Study Guide: Changing a Nanobody Against a Bacterial Pyrophosphokinase

The target is 2-amino-4-hydroxy-6-hydroxymethyldihydropteridine pyrophosphokinase from a Saprospirales bacterium, an enzyme of folate biosynthesis. The binder is a nanobody, a single antibody domain that makes contact mainly through three loops, CDR1, CDR2 and CDR3. Structures and binding outcomes alike are computed here; none has been measured in a laboratory.

Target sequence: MAIAHIHIGTNQGDLANNLRTAIDKLRSKGNILDKSHIYETEAWGKVDQPNYYNMAVTYETKLDPYALLQLVNEIEDELGRVRKEKWGERIIDLDVITYDDKVISDEKLTIPHKHMAERNFVLVPMIEIAGEWIHPVKDKTIDELYIECLDTCDVILIDKTI
Starting binder sequence: QVQLVESGGGLVQAGDSLRLSCAASGRAFLYTAMGWFRQALGKEREFVAVISWDRKITYYTDSVKGRFTISRDNAKNTVYLQMNSLKPEDTAVYYCARVFGLMLFLRTGEVLADYWGQGTQVTVSS

Modelled complex:
Amino acid sequence: MAIAHIHIGTNQGDLANNLRTAIDKLRSKGNILDKSHIYETEAWGKVDQPNYYNMAVTYETKLDPYALLQLVNEIEDELGRVRKEKWGERIIDLDVITYDDKVISDEKLTIPHKHMAERNFVLVPMIEIAGEWIHPVKDKTIDELYIECLDTCDVILIDKTI
Amino acid sequence: QVQLVESGGGLVQAGDSLRLSCAASGRAFLYTAMGWFRQALGKEREFVAVISWDRKITYYTDSVKGRFTISRDNAKNTVYLQMNSLKPEDTAVYYCARVFGLMLFLRTGEVLADYWGQGTQVTVSS
Repeated sequence: MAIAHIHIGTNQGDLANNLRTAIDKLRSKGNILDKSHIYETEAWGKVDQPNYYNMAVTYETKLDPYALLQLVNEIEDELGRVRKEKWGERIIDLDVITYDDKVISDEKLTIPHKHMAERNFVLVPMIEIAGEWIHPVKDKTIDELYIECLDTCDVILIDKTI
Repeated sequence: QVQLVESGGGLVQAGDSLRLSCAASGRAFLYTAMGWFRQALGKEREFVAVISWDRKITYYTDSVKGRFTISRDNAKNTVYLQMNSLKPEDTAVYYCARVFGLMLFLRTGEVLADYWGQGTQVTVSS
């Protein structure tokens, strides 16, 4: 059994229900040990896009890192895209942020996630569920990465339980 | 889902010791701090002690330093508060909680906590 951290984001349709559905699909293949609250952020780079709901989960799994990547991609595909266009906005985004203390860097998978230390919308939910986890490359906790982060994106706690 | 359950409270005399326990269900609370808080009758809940996941960082409110010791057993998902030299002023309901953002708390004094237990009463008679 491995411990992974997964970020889940959505800005299309019924946002809370999308998160709930993604969690239920993850639960069918492993164990959700912890869930952050939901955090709202603006869509990066597109002023007219709806805001995102963001959360992180602690996921216990027997899947190896590549099989876990395949699972999260399958969940994204199952929820589909707005208007079913090939280039349409995804209903849900799932990203594998960590997998135990492993470091993987290849064409298909980067773990820990390449941009986790630069994104408040990843770091803030991660503080809640794993703030003292130590990044094996940067040798800093999630808390410390957040304190040093230059991202100015506001991350706002949403009073919803899923 | 995850629940914290405090135990070990009771009625004791000034100068006595008590050991409180806080058990977490499952394997939740990996890589996060845990803390003890208390609320005396008619007062706001106040911070007592916190311990980091790796147990290397502990921090106490001034009124309990030298008398109380926080510890944790991560294999048992259990946090303890050893309370020595108890005083009537220590009378309160004691709660445990998950504390997140420990480094921010240490810098600013702002405590972020959740998954509050139901509490255990400690009463210290003079």

Residues are numbered sequentially along each chain. In the starting model, CDR1 lies along the target's strands and the loop A130 to W133. There R27 forms a salt bridge with the target's E60, L30 packs on I3, T32 packs on I129, and Y31 packs on H5, A130 and W133 while its backbone pairs with G131 and E132. The backbone of A33 also bonds to E132. From CDR2, W53 packs on E132 and makes a backbone hydrogen bond to it. CDR3 covers the target's helices: R98 forms a salt bridge with D34, F100 packs on I127 and E128, and L102 and M103 meet D143. D114 sits close to E128, which carries the same negative charge.

Each step alters the template, meaning the best design so far. A step's changes are carried forward only if predicted binding improves.

1. Problem: The changes are L30F in CDR1 and M103H in CDR3. In the template, L30 packs on the target's I3 and M103 packs on D143. Do aromatic rings serve better at these two places?
Solution: Predicted affinity falls sharply, and the template stays as it was. The model no longer places the binder with confidence, so no new contacts can be read. A possible reason is that the flat, bulky ring of F30 suits the small patch at I3 less well than leucine does, though the pair cannot be separated.

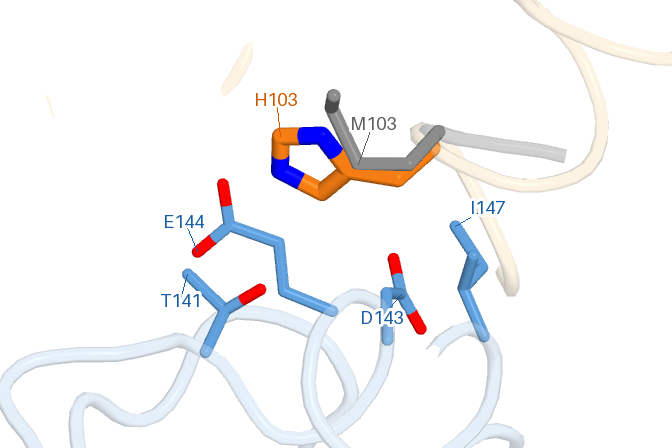
Close-up of M103H, with the old side chain in gray, the new one in orange and the target's T141, D143, E144 and I147 in blue. Dashes in these pictures mark polar contacts in a single prediction; the text counts only contacts that most of the models share.

2. Problem: Next come T32L in CDR1 and S52T in CDR2. T32 packs on the target's I129, while S52 only just reaches E132. What does a little more bulk do at each?
Solution: Predicted binding is greatly reduced, so neither change is kept. The pose is too uncertain to show what L32 or T52 would touch. Both new side chains are larger than the old, and crowding is a plausible cause.

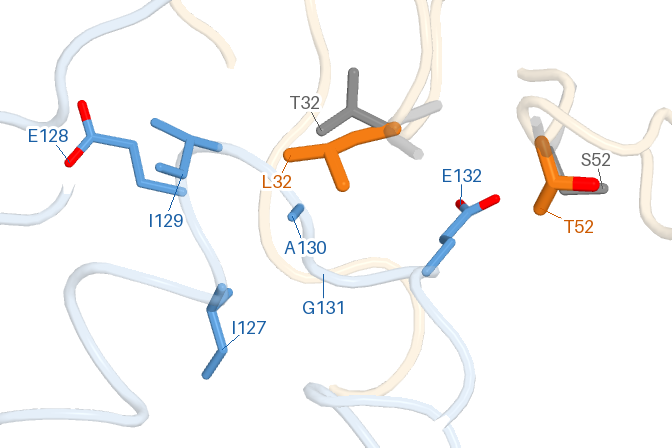
Close-up of T32L and S52T, laid onto the earlier design's pose, with the target's I127, E128, I129, A130, G131 and E132.

3. Problem: This step combines A28V in CDR1 with S52R in CDR2. A28 makes slight contact with the target's L33, and S52 slight contact with E132. Can R52, with its positive charge, profit from the acidic E132?
Solution: It does not appear to: predicted affinity drops by a large margin and the template is unchanged. No reliable contacts emerge for V28 or R52. Opposite charge alone does not rescue the pair, perhaps because both side chains are bigger than those they replace.

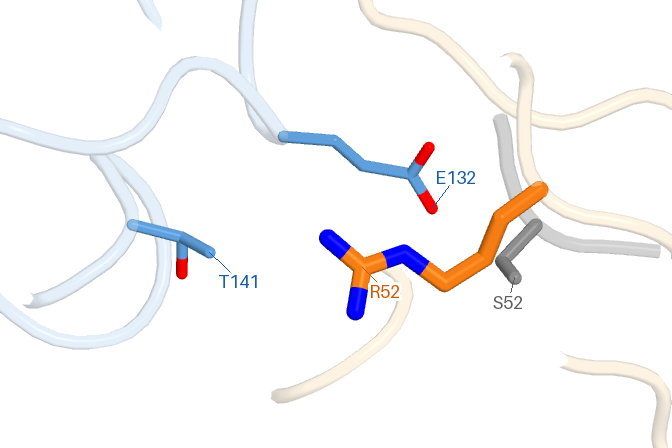
Close-up of S52R, with the target's E132 and T141.

4. Problem: The changes are A28G in CDR1 and F100I in CDR3. A28 still has only its light touch on the target's L33, while F100 packs on I127 and E128. Is predicted binding improved or reduced when both side chains shrink?
Solution: Predicted binding is improved, and G28 and I100 join the template. I100 still packs on I127 and E128, and the backbone of F29 gains a hydrogen bond to D34. In exchange, R98 loses its salt bridge with D34 and Y115 its hydrogen bond to the same residue. Relief of crowding may explain the gain, but the two changes came together.

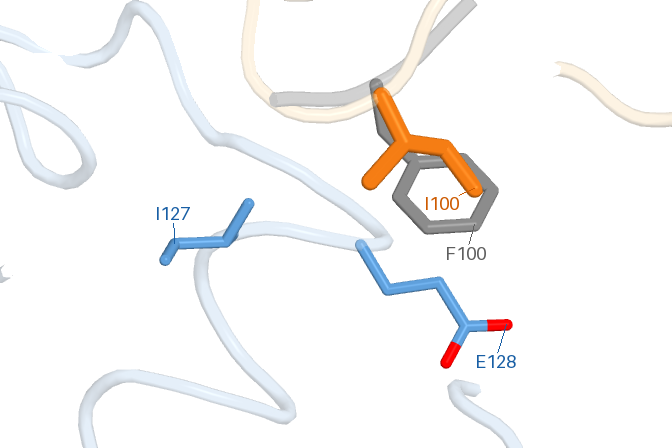
Close-up of F100I, with the target's I127 and E128.

5. Problem: Four changes arrive at once: G28L and Y31L in CDR1, I100L and M103K in CDR3. G28 lies lightly against the target's L33 and D34; Y31 packs on H5, A130 and W133 and pairs by backbone with G131 and E132; I100 packs on I127 and E128; M103 packs on D143 and E144 and makes a backbone hydrogen bond to D143. How does the set fare?
Solution: Badly, with a large fall in predicted affinity, and the template holds. None of the new side chains has a trustworthy position. Y31L removes the aromatic ring that lay against H5, A130 and W133, which is a likely contributor, though not an isolated one.

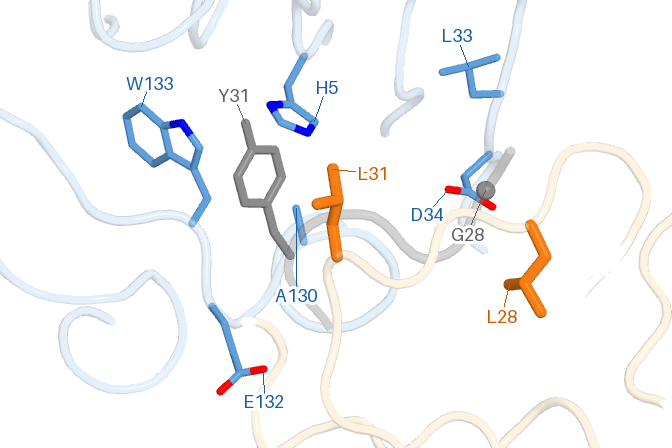
Close-up of Y31L and G28L, laid onto the earlier design's pose, with the target's H5, L33, D34, A130, E132 and W133.

6. Problem: Now L30Y is joined by R98L, G101S and D114S in CDR3. L30 packs on the target's I3. R98 now forms a salt bridge with E128, packs on it and bonds to its backbone. G101 sits lightly near I127 and D143, and D114 faces the like charge of E128. What follows?
Solution: The template survives, because predicted binding is far weaker with this set. The model gives no dependable view of the new contacts. R98L swaps a positive charge beside E128 for a neutral, greasy side chain, a probable cost that could outweigh any relief from D114S.

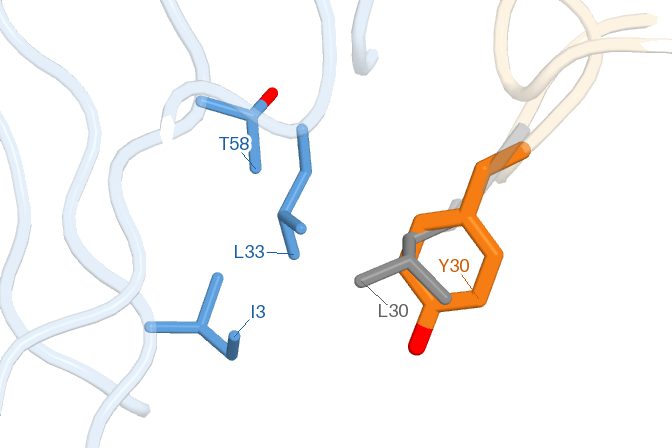
Close-up of L30Y, with the target's I3, L33 and T58.

7. Problem: The changes are G28A and F29L in CDR1, W53Y in CDR2 and I100F in CDR3. G28 touches the target's L33 and D34 lightly, the backbone of F29 bonds to D34, W53 packs on E132 and bonds to it by backbone, and I100 packs on I127 and E128. Two of the four restore starting residues. Does predicted affinity rise or fall?
Solution: It falls, though not drastically, and the template remains. Y53 and F100 keep the contacts of the residues they replace, and R98 and Y115 regain their links to D34. However, A28 and L29 have no steady contact, T32 no longer packs on I129, A33 loses its backbone bond to E132, and R98 stops packing on E128. The lost CDR1 contacts may outweigh the regained ones; no single change can be blamed.

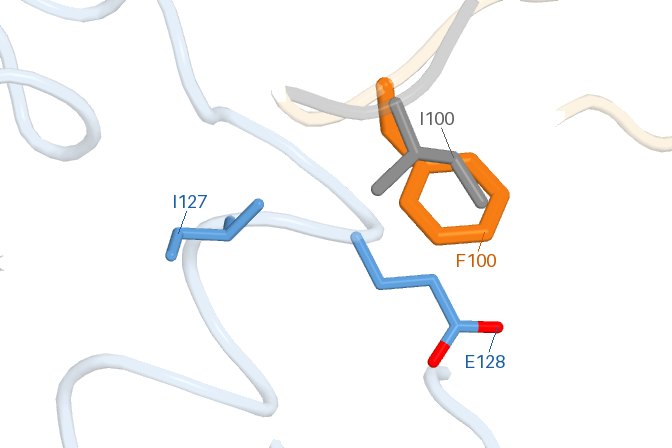
Close-up of I100F, with the target's I127 and E128.

8. Problem: Here L30M in CDR1 is paired with L102F in CDR3. L30 packs on the target's I3, and the backbone of L102 forms a hydrogen bond to D143. Can two greasy residues be exchanged for two others without harm?
Solution: Not in this template, which is kept because predicted binding is reduced. M30 still packs on I3, but F102 loses the backbone bond and merely grazes E132 and D143. That lost bond is the most visible reason for the decline.

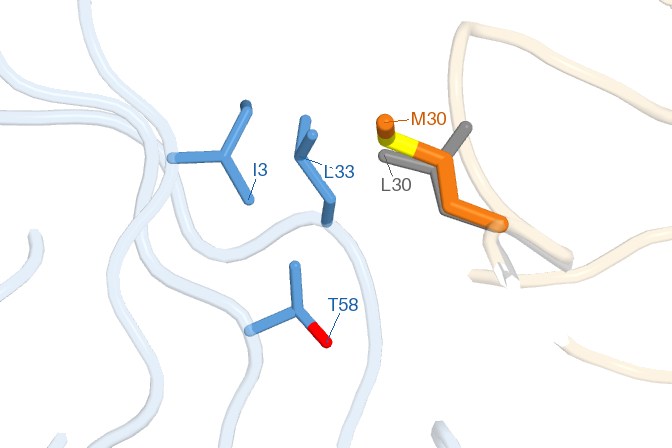
Close-up of L30M, with the target's I3, L33 and T58.

9. Problem: T32L returns, this time with M103Y. T32 packs on the target's I129; M103 packs on D143 and E144 and bonds by backbone to D143. Does a new partner alter the result for L32?
Solution: No. Predicted affinity again falls steeply, and the template carries on. The contacts of L32 and Y103 cannot be judged from so uncertain a model. T32L has now been present in two large losses with different partners, which makes it a suspect, perhaps because leucine is bulkier than threonine.

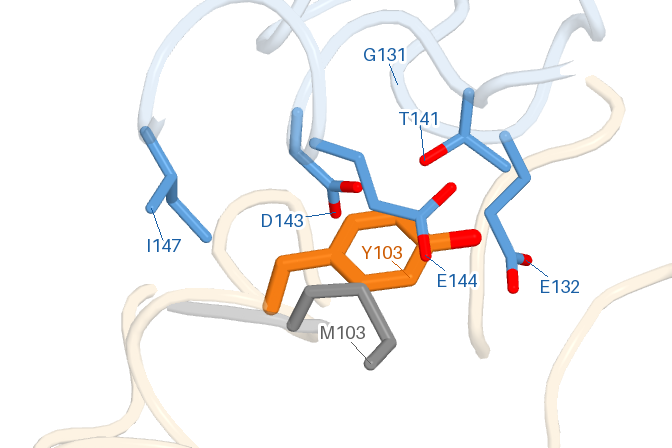
Close-up of M103Y, laid onto the earlier design's pose, with the target's G131, E132, T141, D143, E144 and I147.

10. Problem: Two neighbors in CDR1 change, F29I and L30W. The backbone of F29 bonds to the target's D34, and L30 packs on I3. Is a large ring at position 30 helpful when its neighbor loses one?
Solution: The prediction says no, by a wide margin, and both changes are dropped. The binder's placement becomes unreliable, so W30 has no readable contacts. Its bulk is a reasonable suspect, since F30 and Y30 also appeared in steps with large losses.

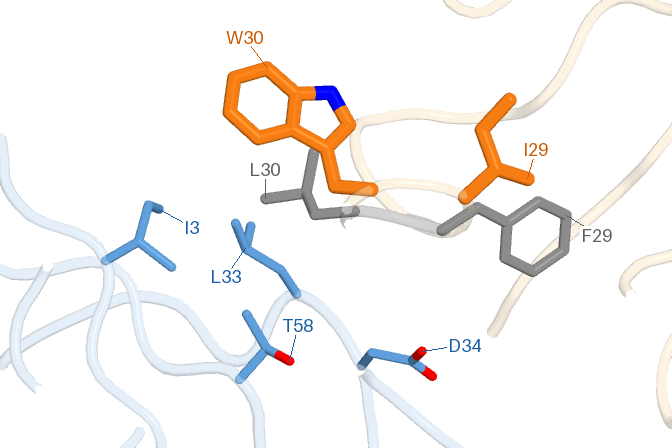
Close-up of L30W and F29I, with the target's I3, L33, D34 and T58.

11. Problem: L30M and L102F come back together, now with F29L and D114S. L30 packs on the target's I3, the backbones of F29 and L102 bond to D34 and D143, and D114 lies near the like-charged E128. Do the two added changes alter the verdict?
Solution: Yes: predicted binding is improved, and all four changes enter the template. M30 packs on I3, and F102 this time keeps its backbone bond to D143. L29 and S114 make no steady contact, but R98 regains its salt bridge with D34, and Y115 both bonds to and packs on D34. Removing the negative charge of D114 near E128 may help, although F29L was added in the same step.

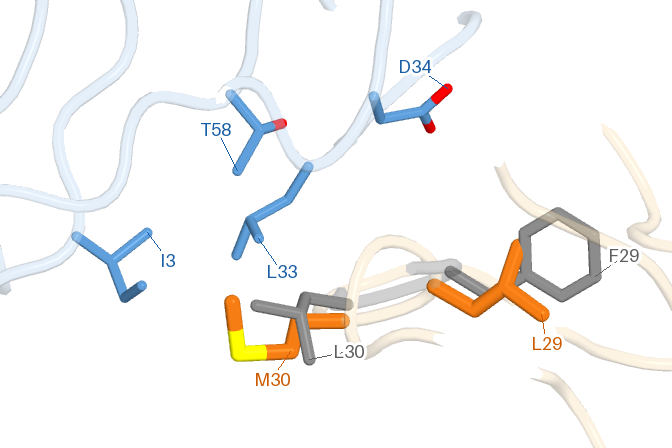
Close-up of L30M and F29L, with the target's I3, L33, D34 and T58.

12. Problem: The set is Y31V in CDR1 with F102N, M103V and R107L in CDR3. Y31 packs on the target's H5, A130 and W133 and pairs by backbone with G131 and E132. F102 and M103 both bond by backbone to D143, which M103 also packs on, and R107 packs on I147. What happens to predicted binding?
Solution: It is strongly reduced, and the template does not move. With no confident placement, the fate of each contact is unknown. V31, like L31 before it, lacks the aromatic ring, which is one likely part of the loss.

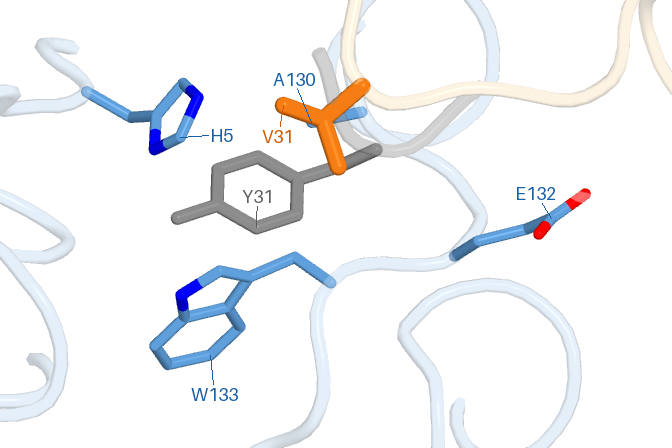
Close-up of Y31V, laid onto the earlier design's pose, with the target's H5, A130, E132 and W133.

13. Problem: G28A and M30I in CDR1 are combined with D54S in CDR2 and M103K in CDR3. G28 lightly touches the target's L33 and D34, M30 packs on I3, D54 hovers near E132, and M103 packs on D143 and bonds to it by backbone. Does a positive charge at 103 pay off?
Solution: Not within this set: predicted affinity falls, and the template stands. K103 does form a salt bridge with E144 while keeping the contacts with D143, and I30 still packs on I3. S54 loses its slight contact, and T32 no longer packs on I129. The lost T32 packing may matter, but the contacts do not fully explain why a new salt bridge fails to compensate.

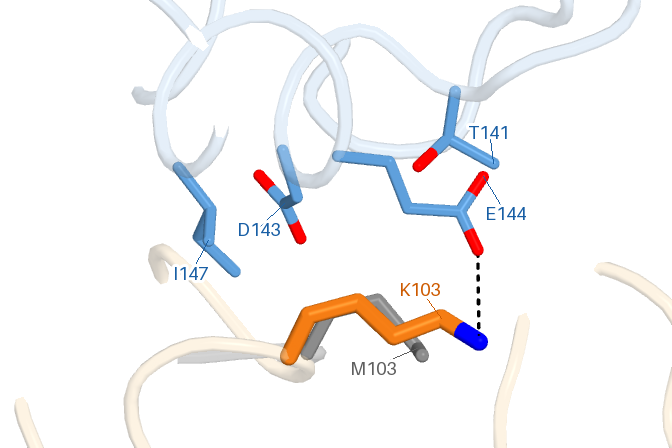
Close-up of M103K, with the target's T141, D143, E144 and I147.

14. Problem: The changes are R27I and Y31I in CDR1, S52W in CDR2 and Y115L in CDR3. R27 packs on the target's L33 and forms a salt bridge with E60. Y31 has its ring against H5, A130 and W133 and its backbone paired with G131 and E132. S52 brushes E132, and Y115 bonds to and packs on D34. Can greasier side chains take over?
Solution: Predicted binding collapses, and nothing is carried forward. The model offers no firm contacts for the replacements. I27 cannot keep the salt bridge with E60, a likely cost among several possible ones.

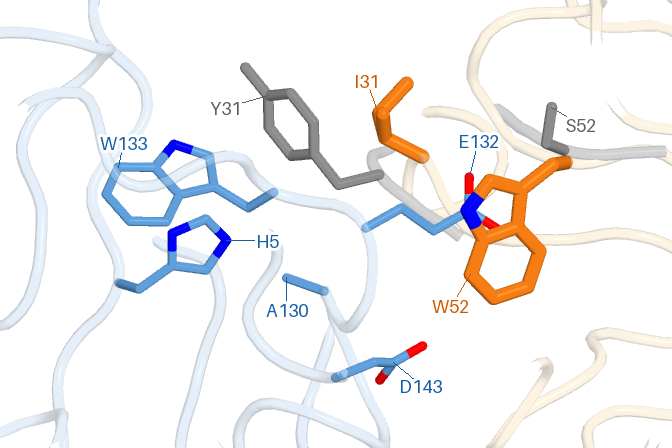
Close-up of Y31I and S52W, laid onto the earlier design's pose, with the target's H5, A130, E132, W133 and D143.

15. Problem: R27M removes a positive charge from CDR1 while Y115R adds one to CDR3. R27 packs on the target's L33 and forms a salt bridge with E60; Y115 bonds to and packs on D34. Is this an even trade?
Solution: Predicted affinity falls, so the template is retained. R115 gains a salt bridge with D34, and its side chain bonds to the backbone of K35. M27 only skims L33 and D34. The new salt bridge seems not to repay the loss of the one with E60.

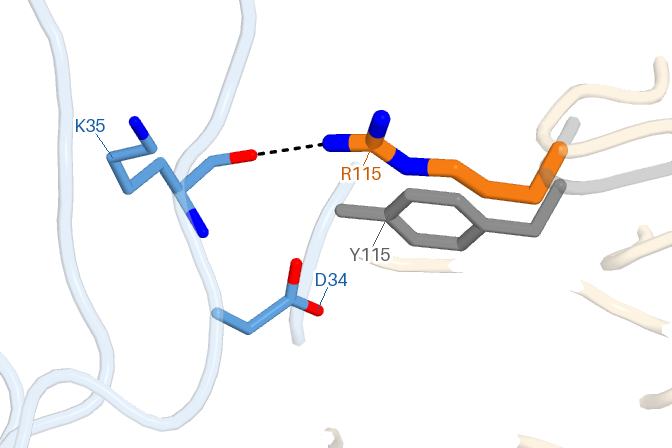
Close-up of Y115R, with the target's D34 and K35.

16. Problem: Two CDR3 residues become smaller and more polar, L104T and Y115N. L104 packs on the target's Y146 and I147, and Y115 bonds to and packs on D34. Does predicted binding suffer when these contacts are put at risk?
Solution: On the contrary, it is improved, and T104 and N115 join the template. This happens although T104 has only a faint contact with D143, N115 has no steady one, and R107 stops packing on I147. The backbone of L29 gains a hydrogen bond to D34, but the contacts as a whole do not explain the improvement.

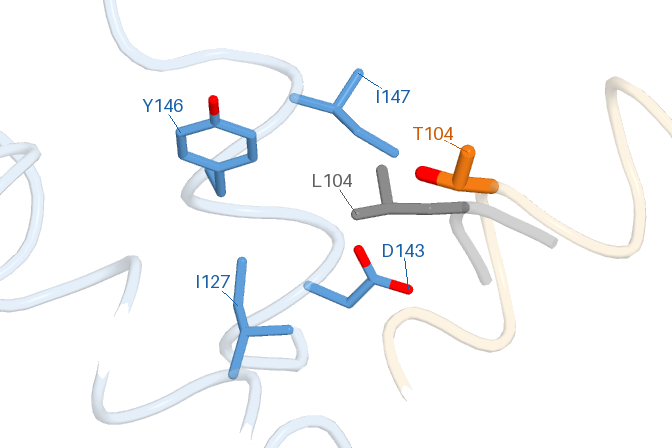
Close-up of L104T, with the target's I127, D143, Y146 and I147.

17. Problem: S52N in CDR2 is tried with G101T in CDR3. S52 lies at the edge of the target's E132, and G101 sits lightly by I127 and D143. Is there room for larger polar side chains?
Solution: Apparently not, as predicted binding is reduced and the template is kept. N52 stays at the edge of E132, T101 has no steady contact, and the neighboring F102 loses its backbone bond to D143. The added bulk of T101 may disturb that bond, though S52N cannot be excluded.

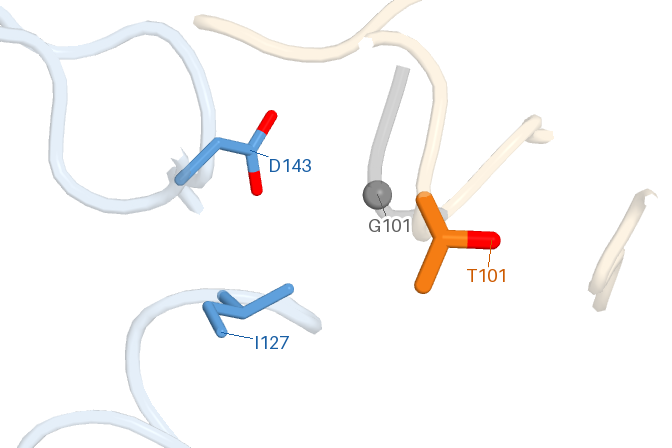
Close-up of G101T, with the target's I127 and D143.

The overall best is therefore the design from step 16, whose predicted affinity is far above that of the start. It carries A28G, F29L, L30M, F100I, L102F, L104T, D114S and Y115N.

Final binder sequence: QVQLVESGGGLVQAGDSLRLSCAASGRGLMYTAMGWFRQALGKEREFVAVISWDRKITYYTDSVKGRFTISRDNAKNTVYLQMNSLKPEDTAVYYCARVIGFMTFLRTGEVLASNWGQGTQVTVSS

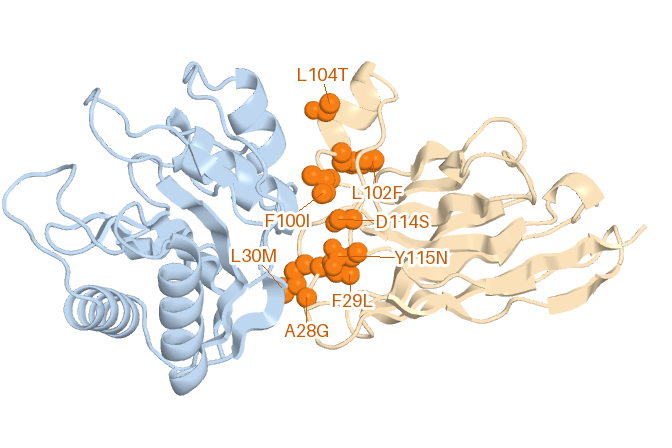
The whole final complex, with the target in pale blue, the binder in pale orange and the side chains that differ from the start as orange spheres.

What does this target want from a binder? The predictions favor a positive charge at R27 for E60 and another at R98, which meets D34 and the backbone of E128. They favor an aromatic residue at 31, against H5, A130 and W133: leucine, valine and isoleucine there all came in steps with large losses. At 30, a flexible, greasy methionine or leucine facing I3 looks safer than a large ring. At 32, threonine is preferable to leucine against I129, and at 100, isoleucine fits the best design against I127 and E128. W53 is worth keeping at E132, though its one replacement kept the same contacts in a weaker set.

Small residues are favored at 28, 52 and 101, where every larger replacement came in a losing step. Around D143, the backbone bonds of 102 and 103 deserve protection, and M103 outlasted every substitute, even a lysine that gained a salt bridge. Negative charge near E128 is probably best avoided. More contacts are not always better, since N115 and T104 touch less than their predecessors in a design predicted to bind better. Most changes were tested in groups, so these preferences are leads rather than proofs.